Target, Arrestin-like N-terminal domain-containing protein from Planctomycetota: MIRLIGLQPTYMPGDSLEFEYRVANVDRGSIVAVECSVCWITEGKGTEDLGVHFFQRLAGDSLAAIDWSIAQKISCPLPVSPLSYEGQLLKISWCVRARFFLNDGTELMAQQPFYLGTVTREI

Starting nanobody (VHH), numbered sequentially rather than by an antibody scheme: QVQLVESGGGLVQAEGSLRLSCLVSGDIGGFYYLGWYRQAPGKQREFVARIFNDDDTYYADSVRGRFTISKDNSKKTLYLQMGSLQPEDTAVYYCRLLGFFDYWGQGTQVTVSS

Backbone model:
Amino acid sequence: MIRLIGLQPTYMPGDSLEFEYRVANVDRGSIVAVECSVCWITEGKGTEDLGVHFFQRLAGDSLAAIDWSIAQKISCPLPVSPLSYEGQLLKISWCVRARFFLNDGTELMAQQPFYLGTVTREI
Amino acid sequence: QVQLVESGGGLVQAEGSLRLSCLVSGDIGGFYYLGWYRQAPGKQREFVARIFNDDDTYYADSVRGRFTISKDNSKKTLYLQMGSLQPEDTAVYYCRLLGFFDYWGQGTQVTVSS
């Protein structure tokens, strides 16, 4: 239903992250809000943490102006930190997420992970 | 880490009222939204109400005008005020926190007798 297009598997710090998203088989009138985010999470011993690097929410008039027959484009600069990391006790993971809220209370979501910077290949 | 605990369910006569509460515990980073869902026996879980961070609210058509969702950020509590209850409102009611991660409570039973 939601398709993320143009994402690379790996980026370097300071790169411009550019991608498109589109939706199919959804009644345009049923969409009440759309969110797009670029986030990182930590996992491991202790607390999980979430960083929101980019966030866009479309609702109301800005949502009504969208032509869903074409892909929607997002561009944002990536930071120098935190870098992706895959260790024994700590993992830092980046992803892009697009989420559509429908008037029947359901959500559609697509998520695509990516690596920022150098990633340890072996654990 | 995040836990949701519902309370306030019970048995009530038709046309009666109940107020459900959901205590949210744990550290929630980033953006998130709170909502109520319900599941009657033999049915799929269905949406009841949602409140966004800016306090904008949205309701299922079946409960609009009868139910009110609200929250108290200082008490970390989500509420559902249910009025004009009918037997078809009988269900297990679930609190949901939808952020980067999706969290559900264990549910509280609401039974409306005729």
């Amino acid at each position: 239903m939601i398709r993320l297009i143009g994402l690379q598997p790996t980026y370097m710090p300071g790169d411009s992250l550019e991608f498109e998203y589109r939706v199919a088989n959804v009644d345009r009138g049923s969409i009440v809000a759309v969110e797009c985010s670029v986030c990182w999470i930590t996992e491991g011993k202790g607390t999980e943490d979430l960083g929101v690097h980019f966030f866009q929410r479309l609702a109301g008039d800005s949502l009504a102006a969208i032509d869903w027959s074409i892909a929607q484009k997002i561009s944002c600069p990536l930071p120098v930190s935190p870098l992706s990391y895959e260790g024994q006790l700590l993992k830092i993971s980046w992803c892009v997420r697009a989420r559509f809220f429908l008037n029947d209370g359901t959500e559609l979501m697509a998520q695509q992970p990516f690596y920022l910077g150098t990633v340890t290949r072996e654990i | 880490q995040v836990q949701l605990v519902e309370s306030g369910g019970g048995l009530v006569q038709a046309e009666g009222s109940l107020r459900l509460s959901c205590l949210v515990s744990g550290d929630i980073g980033g953006f998130y939204y709170l909502g109520w869902y319900r599941q009657a026996p033999g049915k799929q879980r269905e949406f009841v109400a949602r409140i966004f961070n800016d306090d904008d609210t949205y309701y299922a058509d079946s409960v609009r005008g009868r139910f009110t969702i609200s929250k108290d950020n200082s008490k970390k509590t989500l509420y559902l005020q249910m009025g004009s209850l009918q037997p078809e409102d009988t269900a297990v009611y679930y609190c949901r926190l939808l952020g980067f991660f999706d969290y559900w409570g264990q549910g509280t039973q609401v039974t409306v007798s005729s």

Every structure and binding effect described here is computed, not measured.

## Trial 1: CDR1

G30L+Y33F is predicted to diminish binding sharply relative to the starting design, which remains the baseline. Before the edits, binder G30 grazes target V52 and binder Y33 rests against target F101. The variant cannot be placed reliably on the target, so its contacts do not reveal whether the added bulk or the missing hydroxyl matters.

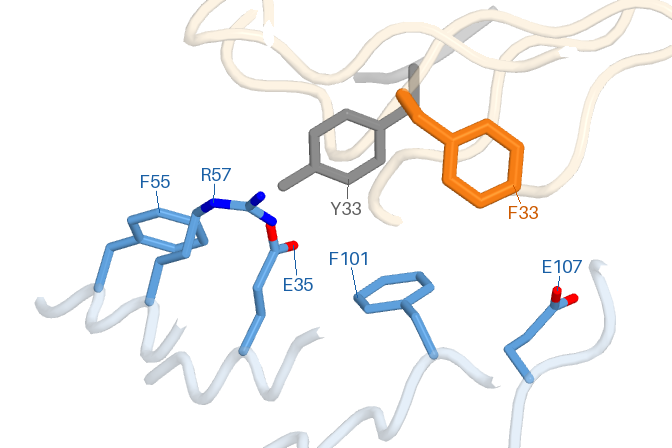
Y33F, with the old side chain in gray, the new one in orange, and target E35, F55, R57, F101 and E107 in blue. Throughout, dashed lines are the polar contacts of just the one model drawn; the description keeps to bonds found in a majority of the models.

## Trial 2: CDR2 and CDR3

R50Y+F52G+R96Q is expected to be a much weaker binder. In the baseline, R50 hydrogen-bonds to the target's G105 backbone, F52 lies against target R57 and F101, and R96 forms a salt bridge with target E107. The edits remove both charges and the F52 ring together, and no dependable complex emerges to separate their effects.

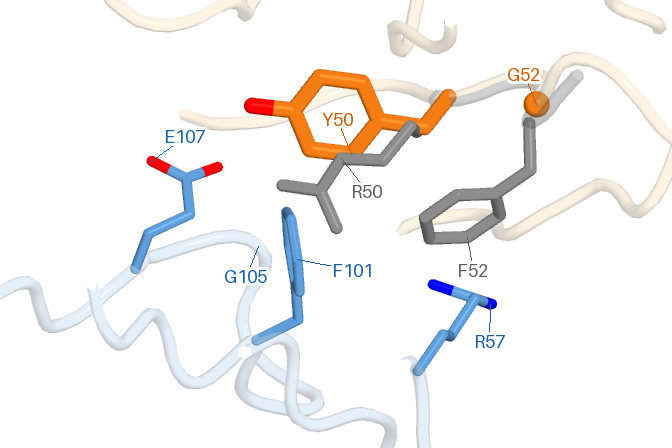
R50Y+F52G, overlaid on the earlier design's pose, near target R57, F101, G105 and E107.

## Trial 3: Position 98

L98K, in CDR3, is predicted to diminish binding greatly. The baseline leucine nestles among target R99, F101 and E107, while the variant has no trustworthy placement. Although lysine could pair with E107, the likely problem is a positive charge beside R99 and the ring of target F101, where a hydrophobic side chain fits better.

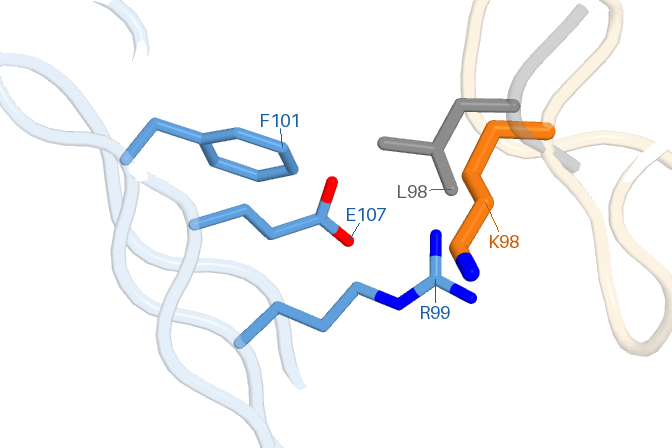
L98K among target R99, F101 and E107.

## Trial 4: CDR2 and CDR3

With F52L+R96M+G99N, the nanobody is expected to be a far weaker binder. It gives up the ring against target R57 and F101, the charge paired with target E107, and the glycine whose backbone bonds to target R99. The resulting binding mode is uncertain, and no single edit can be blamed.

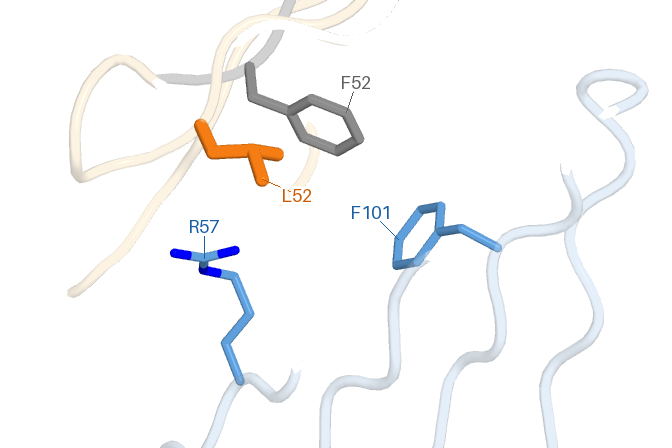
F52L beside target R57 and F101.

## Trial 5: Positions 58 and 98

Y58T+L98I is predicted to boost binding and becomes the baseline. In CDR2, Y58 has no persistent partner, whereas T58 meets target loop residue N103. Binder I98 keeps the hydrophobic contact with target F101, though not leucine's contacts with R99 and E107. Elsewhere, binder Y33 gains a hydrogen bond to target R57, and framework Y37 loses its bond to target G105. Either edit could account for the gain.

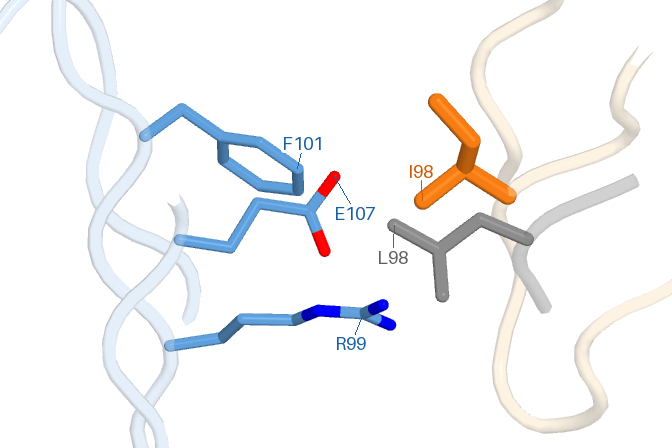
L98I with target R99, F101 and E107.

## Trial 6: Position 33

Y33T is expected to be a stronger binder, and the edit is carried forward. Threonine keeps this CDR1 position against target F101 but gives up the hydrogen bond to target R57. Binder F52 gains contact with target A33 and F101, and binder Y37 regains its bond to the G105 backbone. Meanwhile, binder T58 leaves target N103, and binder F101 leaves target E48. The smaller side chain plausibly lets its neighbors settle around target F101.

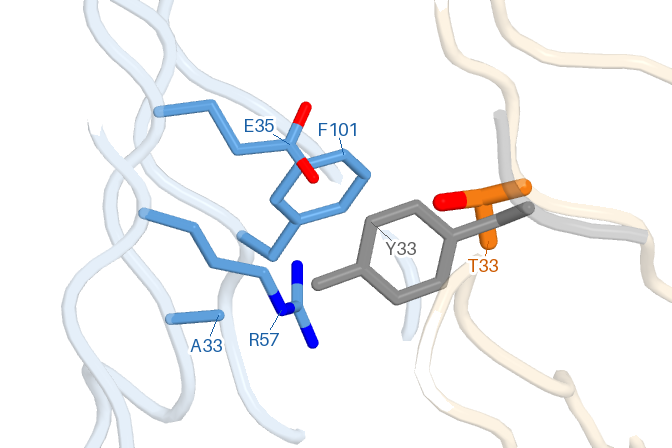
Y33T near target A33, E35, R57 and F101.

## Trial 7: Positions 56 and 99

D56E+G99N is predicted to diminish binding. New salt bridges join binder E56 to target R57 and binder R50 to target E107, and R50 also bonds to target G105. However, binder N99 only brushes target L50 and R99, without glycine's backbone hydrogen bond, and packing is lost between binder I98 and target F101 and between binder D54 and target R57. The added polar contacts apparently cannot offset a disturbed fit.

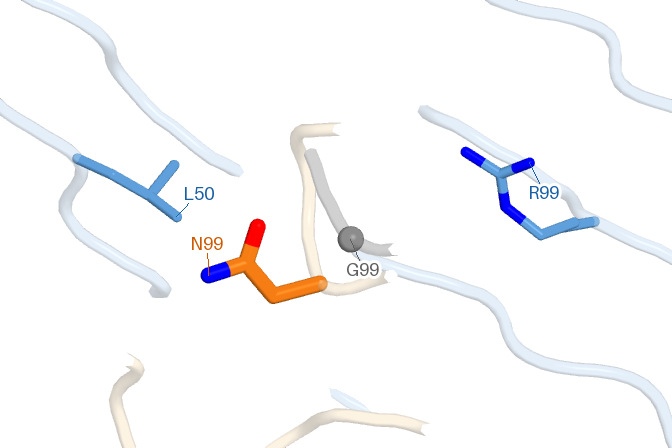
G99N next to target L50 and R99.

## Trial 8: Positions 50 and 100

A much weaker binder is expected from R50F+F100Q. Binder F50 touches target F101 and G105 but lacks arginine's hydrogen bond to the target's L102 backbone. In CDR3, F100 lies across target I41, L50, C95 and R97, whereas Q100 has only the I41 contact and a hydrogen bond to R97. Glutamine probably covers this largely hydrophobic patch poorly, though both edits may contribute.

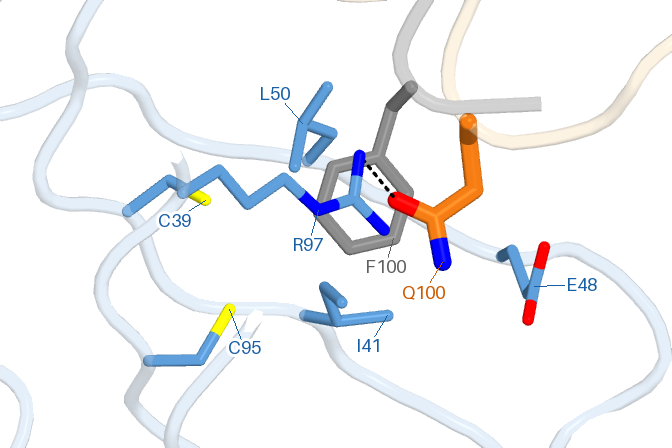
F100Q with target C39, I41, E48, L50, C95 and R97.

## Trial 9: Position 31

F31Y leaves predicted binding essentially unchanged, so the baseline stands. Either ring at this CDR1 position sits against target V52 and F55, and the added hydroxyl finds no new partner.

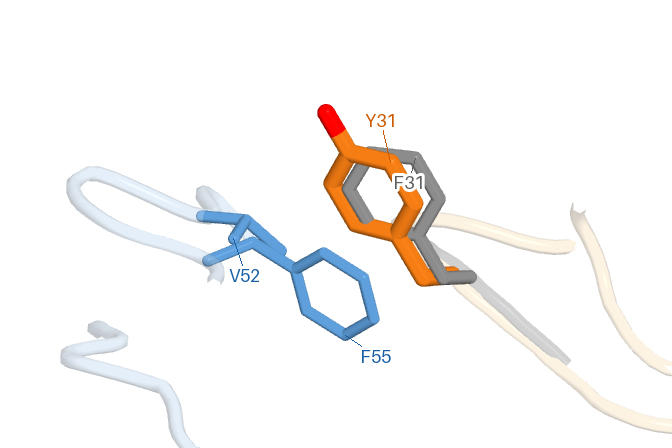
F31Y beside target V52 and F55.

## Trial 10: All three CDRs

F31Y+N53S+F101H is predicted to boost binding, and all three edits enter the baseline. Y31 keeps its contacts with target V52 and F55. S53 skims target E35, F55 and R57, where N53 has no lasting contact. Binder position 101 trades packing against target I41 for contact and a hydrogen bond with target E48, an acidic loop residue suited to histidine's polar ring. Since F31Y alone is neutral, the gain probably involves one or both of the other edits.

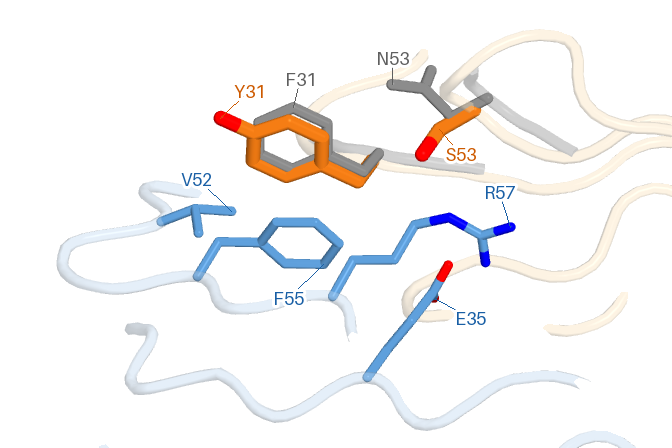
F31Y+N53S near target E35, V52, F55 and R57.

## Trial 11: Positions 33 and 96

T33S+R96S is expected to be a far weaker binder. Without threonine's methyl group, binder S33 hardly reaches target F101, and S96 loses the salt bridge to target E107. Binder D102 now lies close to E107, suggesting repulsion with no arginine to offset it. The bond from binder R50 to target L102 also disappears. The two edits' shares of the loss are unknown.

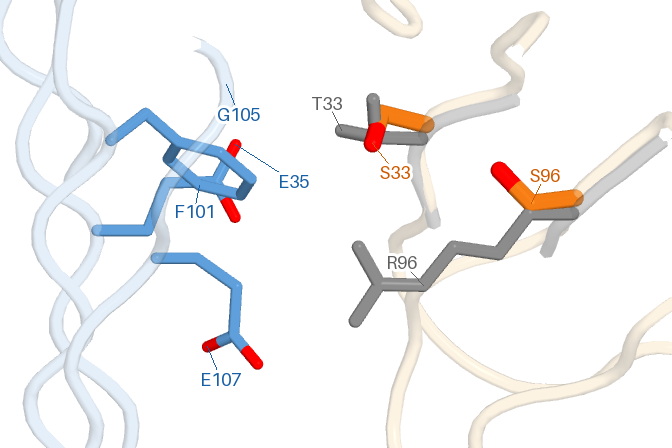
T33S+R96S with target E35, F101, G105 and E107.

## Trial 12: Positions 52 and 96

F52Q+R96Q is predicted to diminish binding severely. Baseline F52 fits against target A33, R57 and F101, while R96 pairs with target E107. Glutamine supplies neither a ring nor a charge, which may explain the loss, but the variant's placement is too uncertain to check.

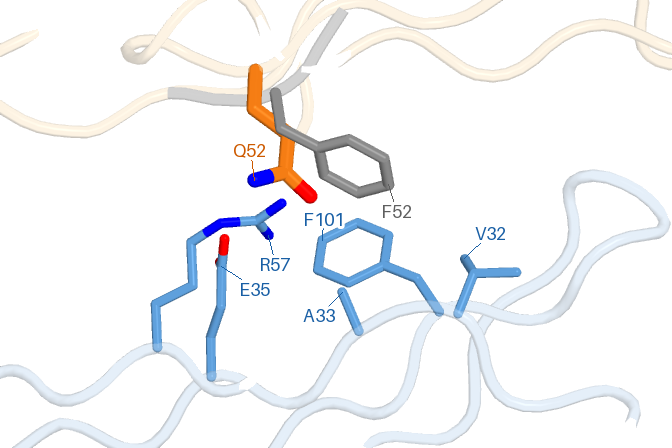
F52Q, overlaid on the earlier design's pose, near target V32, A33, E35, R57 and F101.

## Trial 13: CDR1 and CDR3

G29W+G99E+F100D is expected to make a much weaker binder. W29 leans on target L50, and both new acids form salt bridges with target R97. Gone are the backbone hydrogen bonds to target R97 and R99 and the ring covering target C39, I41, L50 and C95. Charge pairing seems a poor substitute for that fit, although no edit is isolated here.

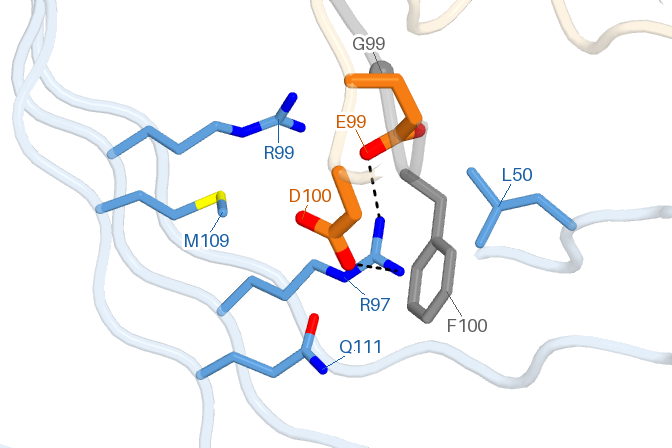
G99E+F100D, with the old binder overlaid on the new pose, near target L50, R97, R99, M109 and Q111.

## Trial 14: CDR1 and CDR2

For T33I+F52Y+D56Y, the prediction is greatly diminished binding. Baseline T33 and F52 both touch target F101, and D56 just reaches target R57. Each replacement is larger, so crowding is possible, but there is no reliable complex to confirm it.

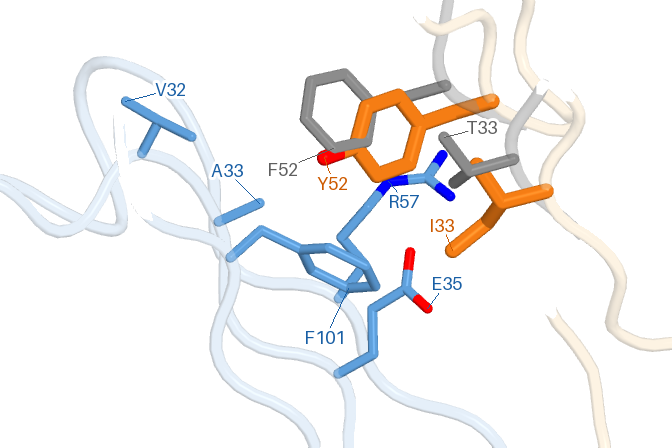
T33I+F52Y among target V32, A33, E35, R57 and F101.

## Trial 15: Positions 29 and 54

G29F+D54N is expected to bind about as well as the baseline and is not kept. Binder F29 lies against target D49 and L50, where glycine only grazes L50. Binder N54 stays against target R57, with a hydrogen bond replacing the salt bridge. The effects may cancel, or both may be small.

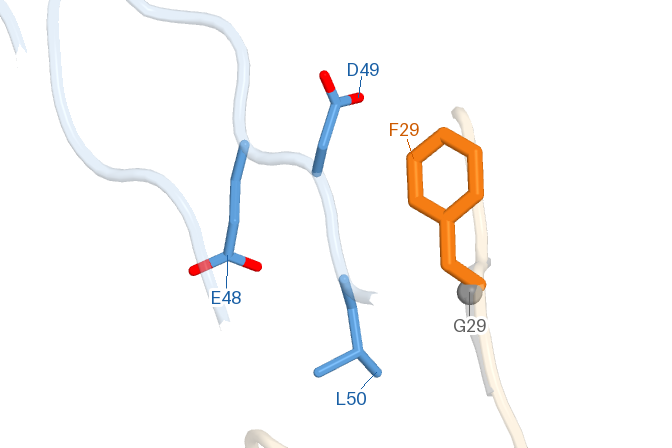
G29F next to target E48, D49 and L50.

## Trial 16: Position 31

Y31I makes little difference to predicted binding, and the baseline keeps tyrosine. Isoleucine retains the contact with target F55 but loses target V52, suggesting that a hydrophobic side chain can serve here without a ring.

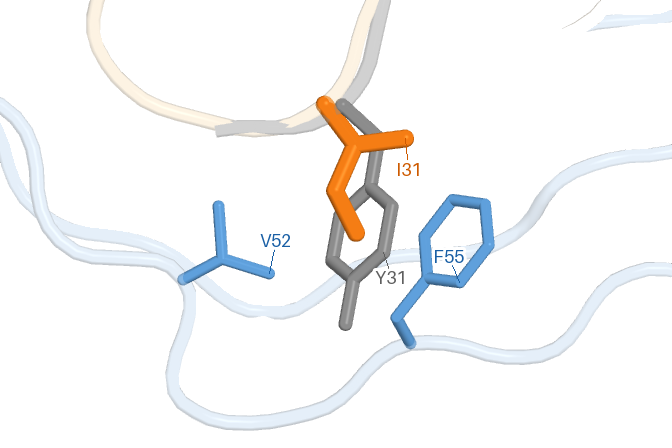
Y31I beside target V52 and F55.

## What the predictions favor

The best design comes from trial 10 and carries F31Y+Y33T+N53S+Y58T+L98I+F101H. It is expected to be a much stronger binder than the starting nanobody, and its interface is modelled with confidence.

Final sequence: QVQLVESGGGLVQAEGSLRLSCLVSGDIGGYYTLGWYRQAPGKQREFVARIFSDDDTTYADSVRGRFTISKDNSKKTLYLQMGSLQPEDTAVYYCRLIGFHDYWGQGTQVTVSS

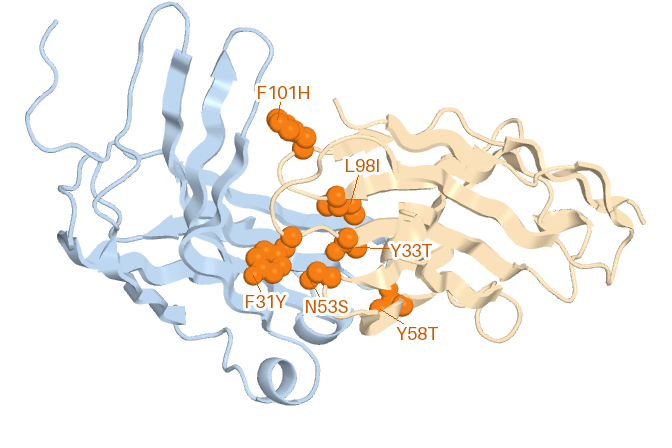
The final complex, with the target in pale blue, the binder in pale orange, and side chains that differ from the start as orange spheres.

The predictions favor covering two patches on the target's strands. Target F101 is best surrounded by a compact threonine at binder position 33, phenylalanine at 52 and an aliphatic side chain at 98. The patch around target C39, I41, L50 and C95 suits binder F100, whose backbone, with that of G99, bonds to target R97 and R99.

Polar pairs complete the modelled interface: binder R96 with target E107, D54 with target R57, H101 with target E48, and Y37 and R50 with the target's backbone. Framework F47 rests on target D104 and G105. Binder position 31 is more forgiving, accepting phenylalanine, tyrosine or isoleucine.

The predictions disfavor lysine at binder position 98. They also disfavor every variant replacing binder R50, F52, R96, G99 or F100, though that evidence comes only from combined edits. In particular, they argue against adding salt bridges at the cost of hydrophobic packing and backbone hydrogen bonds.